User: The target is the antitoxin Xre/MbcA/ParS-like toxin-binding domain-containing protein from an unclassified Mesorhizobium.

Target sequence, possibly a single domain: MTLTTTESALRLERISTMANRVFGNHEKAQRWLRKRSRVLNDAPIDLLQSATGATLVEEELNRIGYGIVV

Starting minibinder: GPLSEKEIFSILEQNLVYLMRKEEKGEIDEEEKKKILLMFFRFIKKKNPGLDIESLKEELKDYIEDDEDYKPYAKAFEEAFDEFVAE

Here is the predicted structure of the unmutated complex.
């Protein structure tokens, strides 16, 4: 196990908590994290291996959770 | 300015997640689902007047139908599009 593995586990926990809040359902949040995103071009969970990827995931979750509904 | 393809998908997802959250609370019916999705089409057309909306709709429909969570909204999405083009 590497330091990057530990950082990735912490990112996953933080991002999972955020996704649960955004989708209002744990199972839906977990499916979103594991399915390739058309917006991100990767499954969100795979992007969590880097700080840059985690930032992209957080920004997309913020847009989904706080976006304007017309 | 005009919306990029990624922005259009992001806005669609924002609306779908809104509908899902309302439905889980029992706060939305089929007519309201269609109304929200109709406003989505009006918005993207307003921002991108030169887009081939028919081709874009097929891409968005495929995206919706390929997602277990969004698939239940495919009918309302199609009905909203049909209403949008009839305007």
């Amino acid at each position: 196990m590497t330091l990057t593995t530990t950082e990735s586990a912490l990112r996953l926990e933080r991002i999972s908590t955020m996704a649960n809040r955004v989708f209002g359902n744990h199972e839906k949040a977990q499916r979103w994290l594991r399915k390739r995103s058309r917006v991100l071009n990767d499954a969100p969970i795979d992007l969590l291996q880097s700080a840059t990827g985690a930032t992209l995931v957080e920004e997309e979750l913020n847009r989904i959770g706080y976006g304007i509904v017309v | 300015g005009p919306l990029s393809e990624k922005e259009i998908f992001s806005i669609l997802e924002q609306n779908l997640v809104y509908l899902m959250r309302k439905e889980e609370k029992g706060e939305i019916d089929e007519e309201e689902k269609k109304k929200i999705l109709l406003m989505f089409f009006r918005f993207i057309k307003k921002k991108n007047p030169g887009l081939d909306i028919e081709s874009l709709k097929e891409e968005l429909k495929d995206y919706i139908e390929d997602d277990e969570d969004y698939k239940p909204y495919a009918k309302a999405f199609e009905e909203a599009f049909d209403e949008f083009v009839a305007e």

All structures and outcomes here are computed, with no experimental confirmation.

The first trial is Q14D, in the binder's first helix, where Q14 rests against target R63, I64 and G67. What's the predicted binding outcome?

Model: A large reduction, with no reliable bound arrangement predicted. Aspartate is shorter and charged, and may be costly to bury here. The starting design remains the reference, the best so far, on which each trial builds.

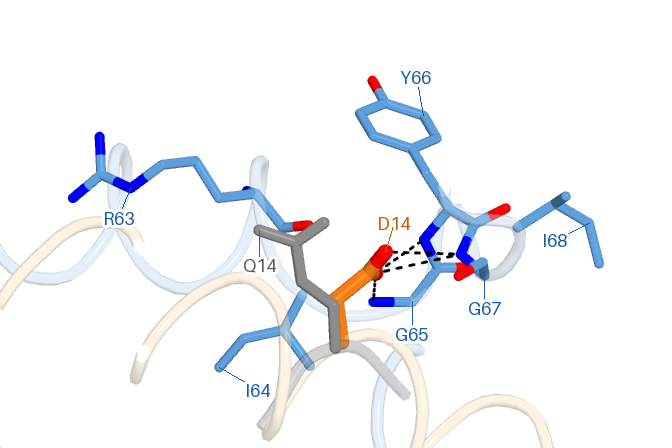
Q14D beside target R63 through I68, with the old side chain gray, the new one orange and target residues blue. Each close-up shows one of several predicted models, with close polar atoms joined by dashes; the text follows the consensus of the predictions, so the two can differ.

User: Binder Y63, in helix 3, lies against target R38. Explain whether Y63E gains or loses predicted affinity.

Model: Neither; predicted affinity is about the same, so the reference stays. Glutamate keeps the contact and adds a salt bridge to R38. Binder F43 reaches target V70, while binder S10 loses its hydrogen bond to target E60, so the changes may cancel.

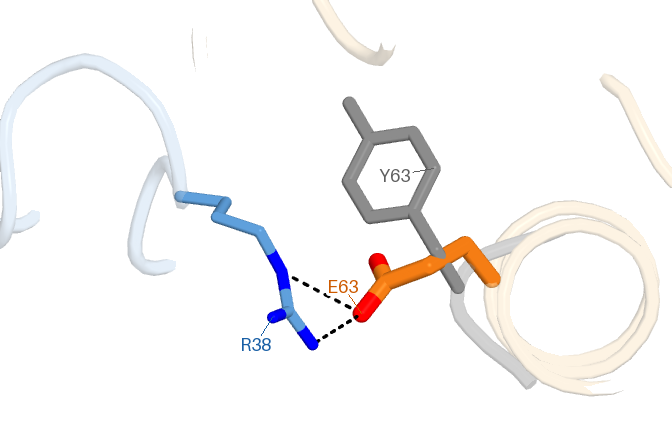
Y63E beside target R38.

User: Binder F40, in helix 2, only grazes target V70. Indicate whether F40Y raises, lowers or preserves modelled binding.

Model: It raises modelled binding, and this variant becomes the reference. The tyrosine has no lasting target contact, but binder Y18 now meets target I68, and binder Q14 leaves target G67. The benefit may be indirect, through how the helices settle.

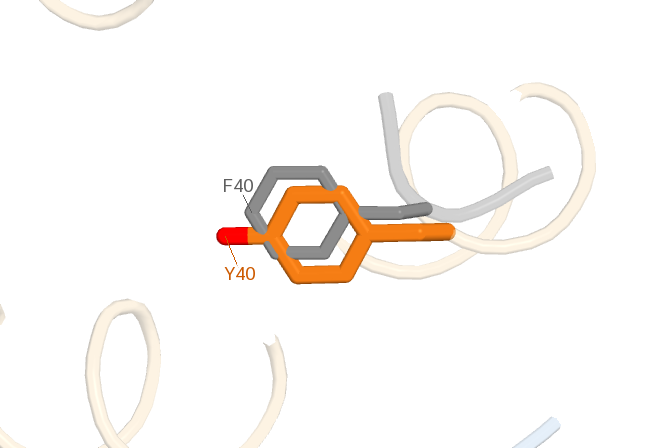
F40Y, with no target residue near enough to draw.

User: Binder Q14 now touches target R63 and I64. What's the predicted outcome of Q14N?

Model: A large reduction, so Q14 stays. Asparagine hydrogen-bonds to the backbone of target I64 and touches G67, while binder K6 and S10 approach target R63. Binder E13, V17 and Y18 lose their respective contacts with target W32, I64 and I68. The shorter side chain may shift the helix, though that need not be what causes the drop.

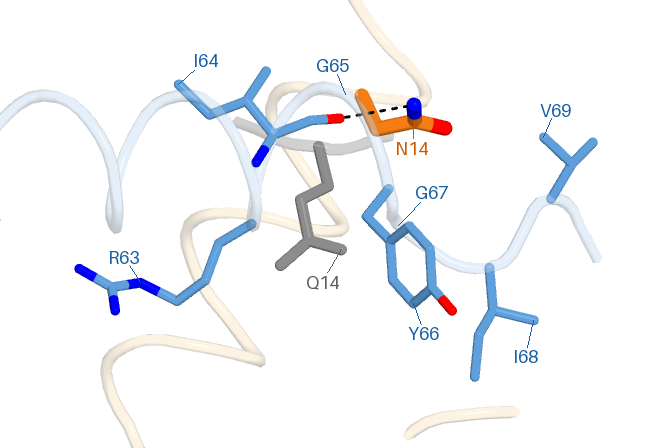
Q14N beside target R63 through V69.

User: In helix 1, binder E13 hydrogen-bonds to target W32, touches I64 and sits near the like-charged E60. Does E13A gain or lose affinity against the reference?

Model: Neither; computed affinity is conserved, and the mutation is not kept. Alanine still touches I64, binder Q14 bonds to the backbone of target R63, and contacts around target K28 reshuffle. Relief from charge repulsion may offset the lost bond to W32.

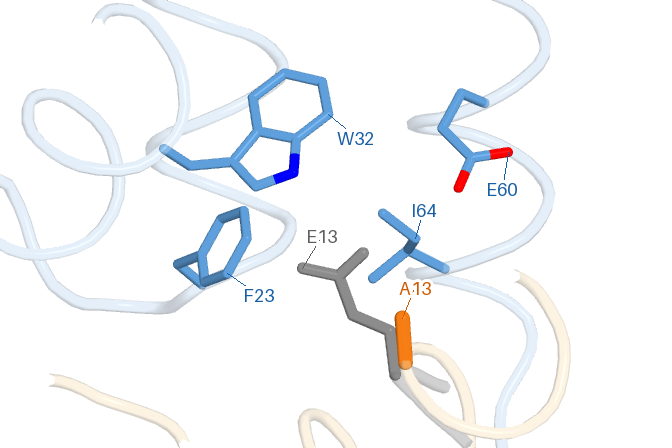
E13A among target F23, W32, E60 and I64.

User: The next trial pairs E13R, at that same site, with I11V, where binder I11 in helix 1 touches target V69. Does the pair raise, lower or preserve binding?

Model: It lowers predicted binding sharply and is dropped. No dependable placement emerges. Arginine might be too bulky between target W32 and I64, despite the acidic E60 nearby, but this trial cannot separate the mutations.

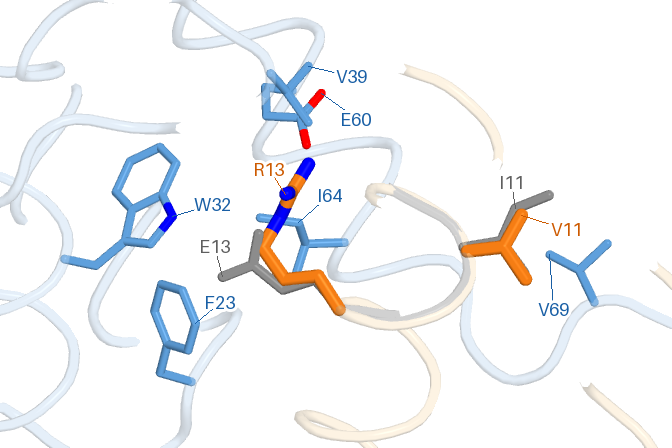
E13R and I11V laid onto the reference's pose, with target F23, W32, V39, E60, I64 and V69.

User: Binder R21, in helix 1, hydrogen-bonds to the backbone of target R21 and V22 and leans on F23. Binder Y70, in a loop, touches target K28. What's the predicted outcome of R21A with Y70A?

Model: A large reduction, leaving the reference unchanged. The complex can no longer be modelled with confidence. Alanine offers neither arginine's hydrogen bonds nor tyrosine's broad surface, and either loss could be responsible.

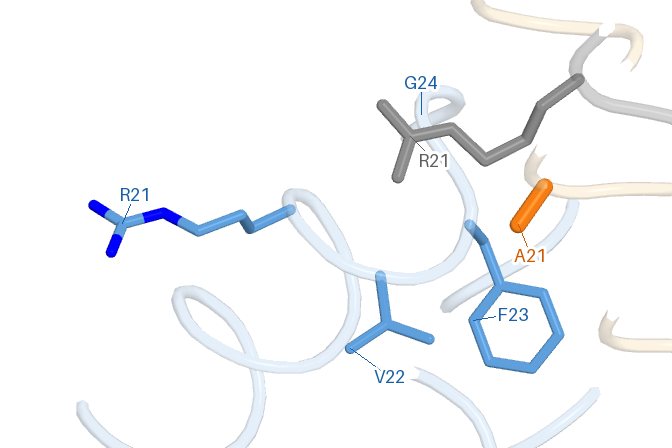
Binder R21A beside target R21, V22, F23 and G24.

User: Binder I36, in helix 2, contacts target I68, and binder Q14 contacts target R63 and I64. Explain whether Q14N with I36K gains or loses affinity.

Model: Neither; predicted affinity holds, and the reference stays. Binder N14 again bonds to the backbone of target I64, while binder K36 merely brushes target V70. I36K appears to compensate for Q14N, yet the same contacts with target W32, I64 and I68 disappear as with Q14N alone. The contacts don't explain the recovery.

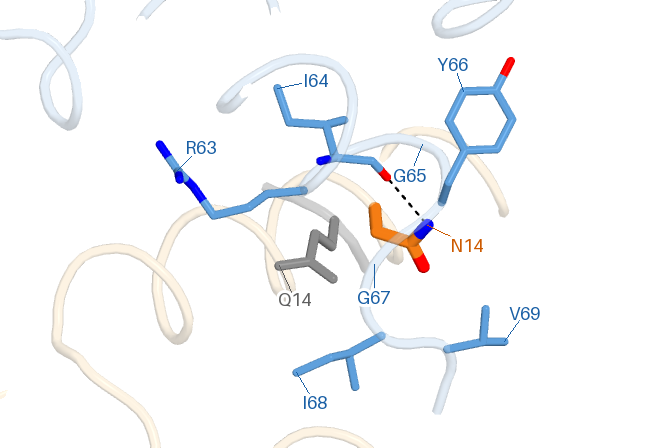
Q14N in the double mutant, beside target R63 through V69.

User: Indicate whether Q14V, replacing that same glutamine against target R63 and I64, raises, lowers or preserves binding.

Model: It greatly lowers computed binding and is discarded. Valine touches target G67 instead. Binder Y18 slides from target I68 to V69, binder F43 leaves V69, and binder D66 loses its salt bridge to target K35. A short, branched side chain probably cannot reproduce glutamine's fit.

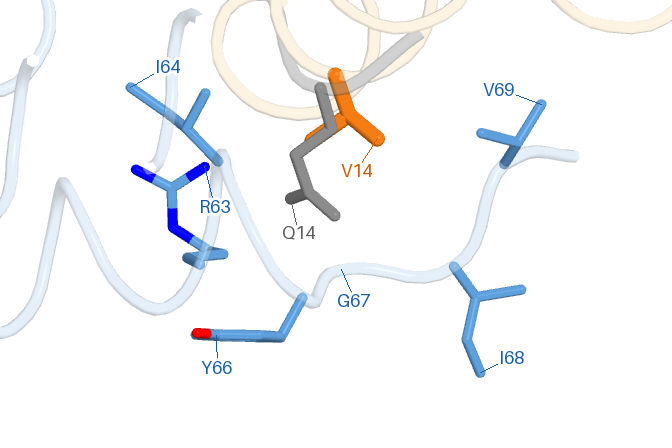
Q14V with target R63, I64 and Y66 through V69.

User: Binder N15, in helix 1, makes only glancing contact with target I68 and V69. What's the predicted outcome of N15A?

Model: A reduction, so N15 stays. Alanine finds no stable partner, and binder Q14, Y18 and D66 lose interactions with target R63, I68 and K35, respectively. New contacts with target G67 and K28 apparently fail to compensate. The asparagine may help align the target's tail.

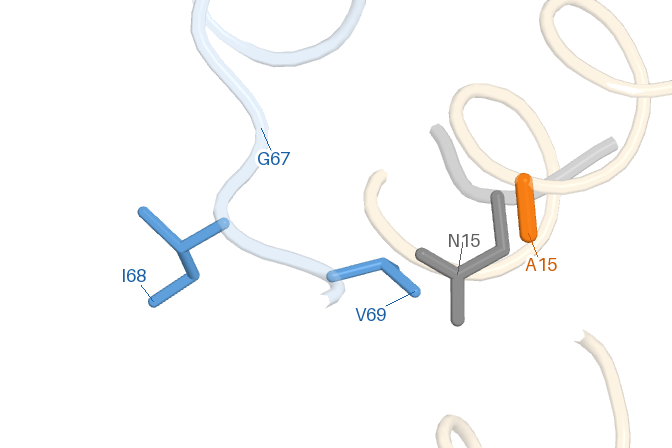
N15A beside target G67, I68 and V69.

User: Binder F9, in helix 1, lies against target R38. Does F9Y gain or lose affinity compared with the reference?

Model: It gains predicted affinity and joins F40Y in the reference. Tyrosine keeps the ring contact and adds a hydrogen bond to R38, a likely source of the gain. Salt bridges also rearrange: binder E59 releases target R38, and binder E24 takes over from D67 and D69 at target K28.

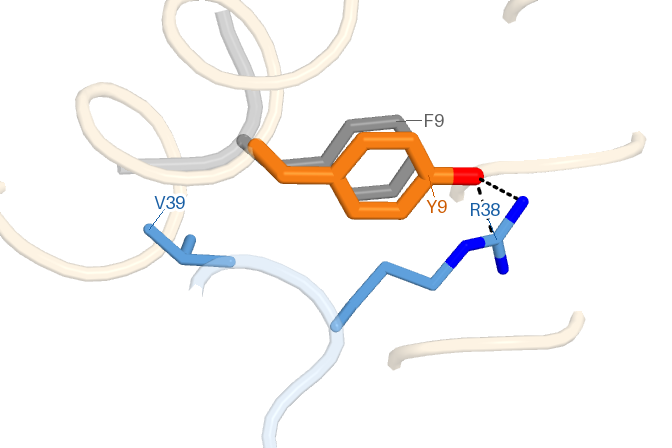
F9Y beside target R38 and V39.

User: Binder Y18, in helix 1, rests on target I68. Does Y18E raise, lower or preserve binding?

Model: It lowers expected binding severely, so Y18 stays. The prediction finds no convincing way to seat the binder. A charged carboxylate is probably a poor replacement for an aromatic ring against hydrophobic isoleucine.

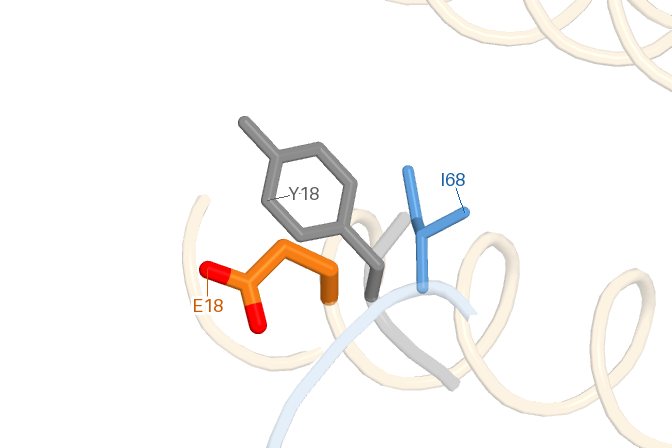
Y18E beside target I68.

User: In helix 1, binder I11 touches target V69, while binder E24 contacts and hydrogen-bonds to target N25 and forms a salt bridge with K28. What's the predicted outcome of I11V with E24D?

Model: An improvement, and both mutations enter the reference. Valine still touches V69, and aspartate keeps the K28 bridge while giving up N25. The shorter side chains may fit more comfortably, but no new contact explains the gain, and neither mutation can be credited alone.

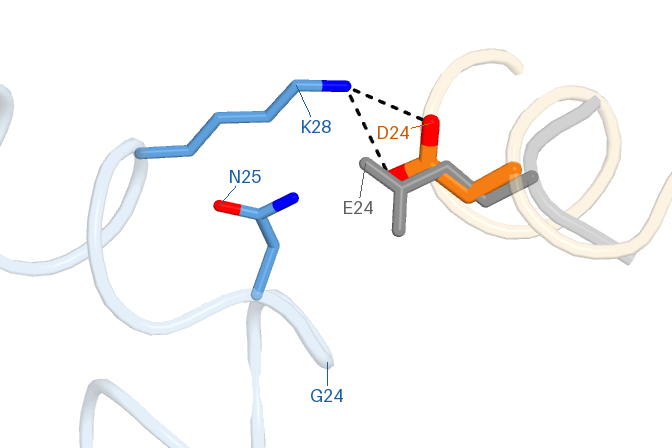
E24D beside target G24, N25 and K28.

User: Binder D69, in a loop, touches target K28 and forms a salt bridge with R31. Explain whether D69Q gains or loses affinity.

Model: It loses a great deal of predicted affinity and is not kept. Glutamine touches both residues but cannot form the bridge, and binder E68 loses its own bridge to R31. Farther off, binder N15 lets go of target I68 and V69. Negative charge probably holds this loop against the target's basic patch.

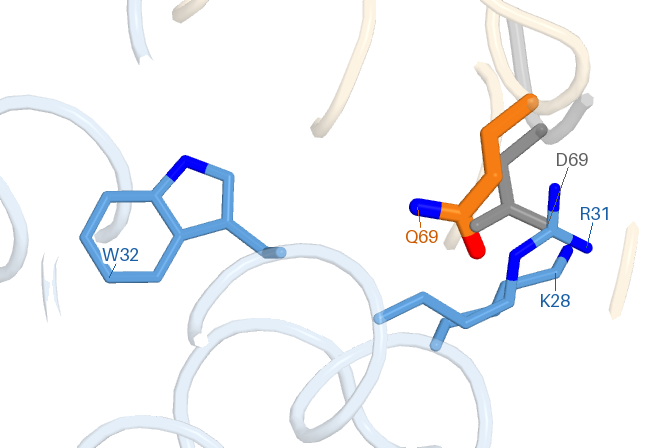
D69Q with target K28, R31 and W32.

User: Binder L51 sits in a loop without sustained target contact. Indicate whether L51M raises, lowers or preserves binding.

Model: It preserves modelled binding, and the reference stands. Methionine doesn't engage the target either, so this hydrophobic swap likely leaves the interface alone.

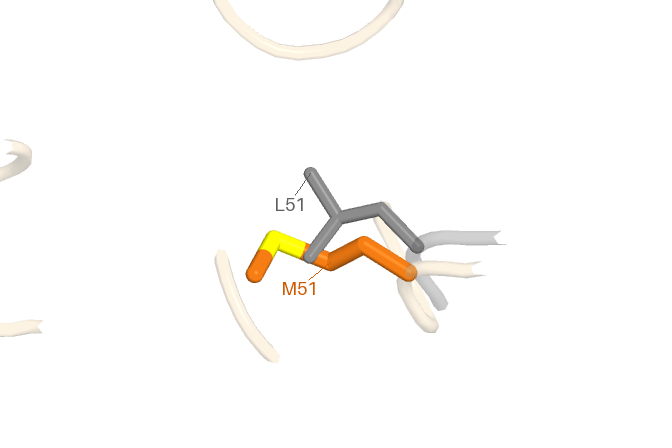
L51M, with no target residue within drawing range.

User: Binder I53, in helix 3, and V85, in helix 4, also lack regular target contacts. What's the predicted outcome of I53M with V85A?

Model: No meaningful shift, so neither is carried forward. The new side chains remain off the interface. Binder E59 regains its salt bridge to target R38, without evident benefit.

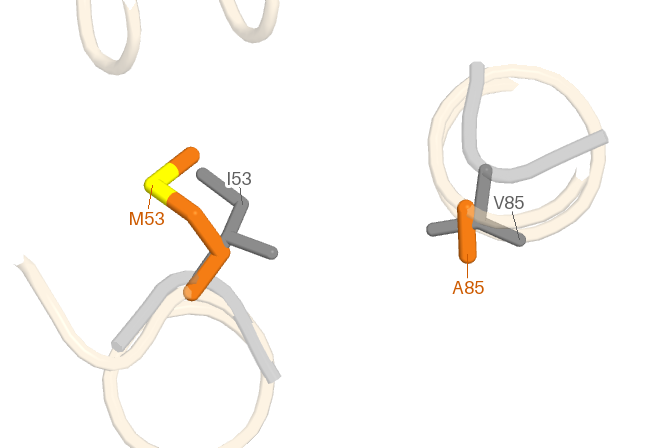
I53M and V85A, with no target residue close enough to show.

User: Binder Q14 currently touches target R63, and binder D66, in helix 3, has a backbone hydrogen bond with target K35. Does Q14F with D66E gain or lose affinity?

Model: It loses computed affinity heavily and is set aside. Phenylalanine spreads over target I64 through G67, while binder E66 has no settled contact. Binder V11 moves from target V69 to I68, and binder E13 and N15 lose target W32 and I68, respectively. The ring may displace the tail, but losing the K35 bond could also matter.

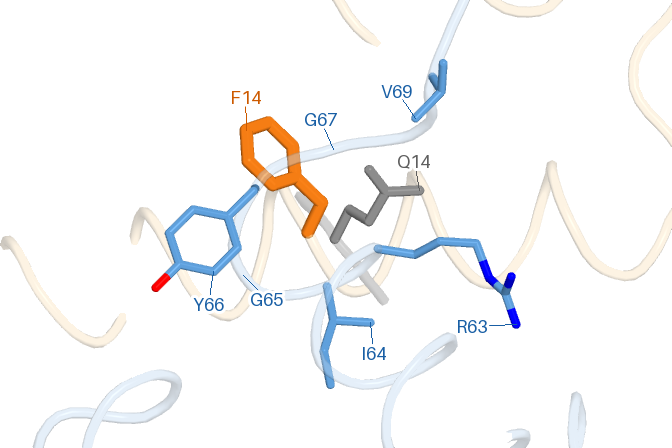
Q14F beside target R63 through G67 and V69.

User: Binder F43, in helix 2, sits against target V69 and V70. Does F43Y raise, lower or preserve binding?

Model: It preserves predicted binding, so F43 stays. Tyrosine covers the same valines, suggesting that the ring does the work and the hydroxyl adds little.

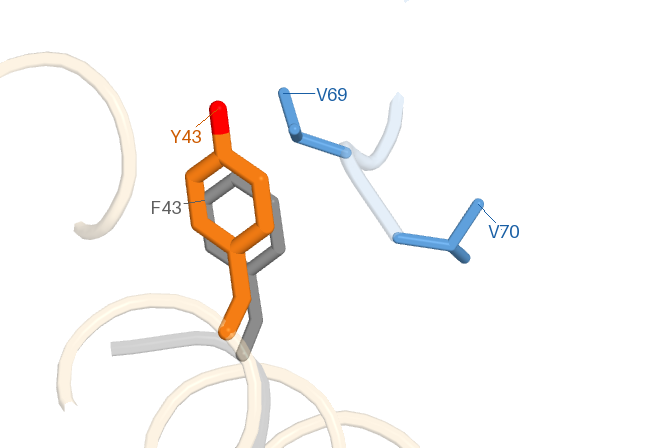
F43Y beside target V69 and V70.

User: What's the predicted outcome of V85A alone, at that helix 4 position with no persistent target contact?

Model: No meaningful shift, and the reference is unchanged. Alanine likewise stays clear of the target, consistent with its neutral result alongside I53M.

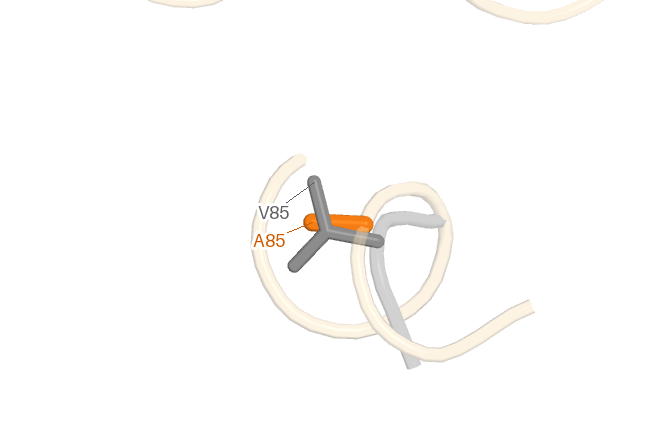
V85A, with no target residue near enough to appear.

User: Which design is best overall, and what does this target want from a binder?

Model: The best carries F9Y, I11V, E24D and F40Y. It is predicted to bind far better than the start, with a confidently modelled interface.

Final sequence: GPLSEKEIYSVLEQNLVYLMRKEDKGEIDEEEKKKILLMYFRFIKKKNPGLDIESLKEELKDYIEDDEDYKPYAKAFEEAFDEFVAE

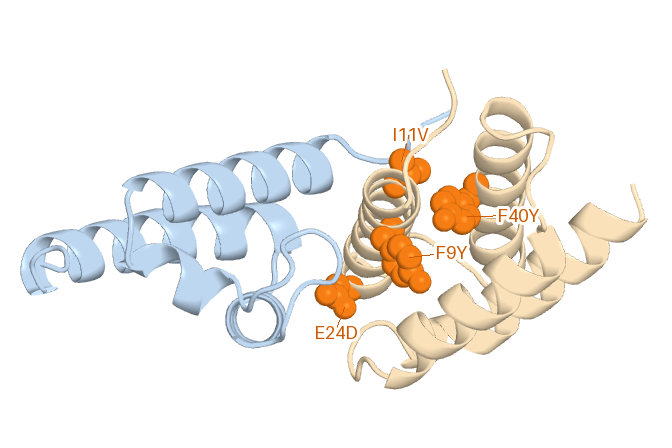
The final complex, with the target pale blue, the binder pale orange and side chains that differ from the start as orange spheres.

The predictions favor an interface carried by binder helix 1, with helix 2 helping to cover the target's hydrophobic tail, I68 through V70. Binder V11, Y18, I36, M39 and F43 supply that nonpolar surface, and N15 hydrogen-bonds to the tail's backbone. Binder position 43 accepts phenylalanine or tyrosine, while position 40 prefers tyrosine. Glutamine is favored at binder position 14: aspartate, asparagine and valine each fare far worse alone, although asparagine is tolerated alongside I36K.

At the target's basic residues, the predictions favor binder tyrosine 9 against target R38 and binder aspartate 69 against target R31. The best design also keeps an acid at binder position 24 facing target K28. Binder R21 and Y70 are worth retaining, though their importance shows only jointly.

The predictions argue against acids at binder positions 14 and 18, trimming N15 to alanine and neutralizing D69. They also caution against bulky replacements at 13 and 14, though that evidence comes from paired mutations. An added salt bridge, as with Y63E, is not automatically a predicted gain, and the hydrophobic swaps at binder positions 51, 53 and 85 offer little.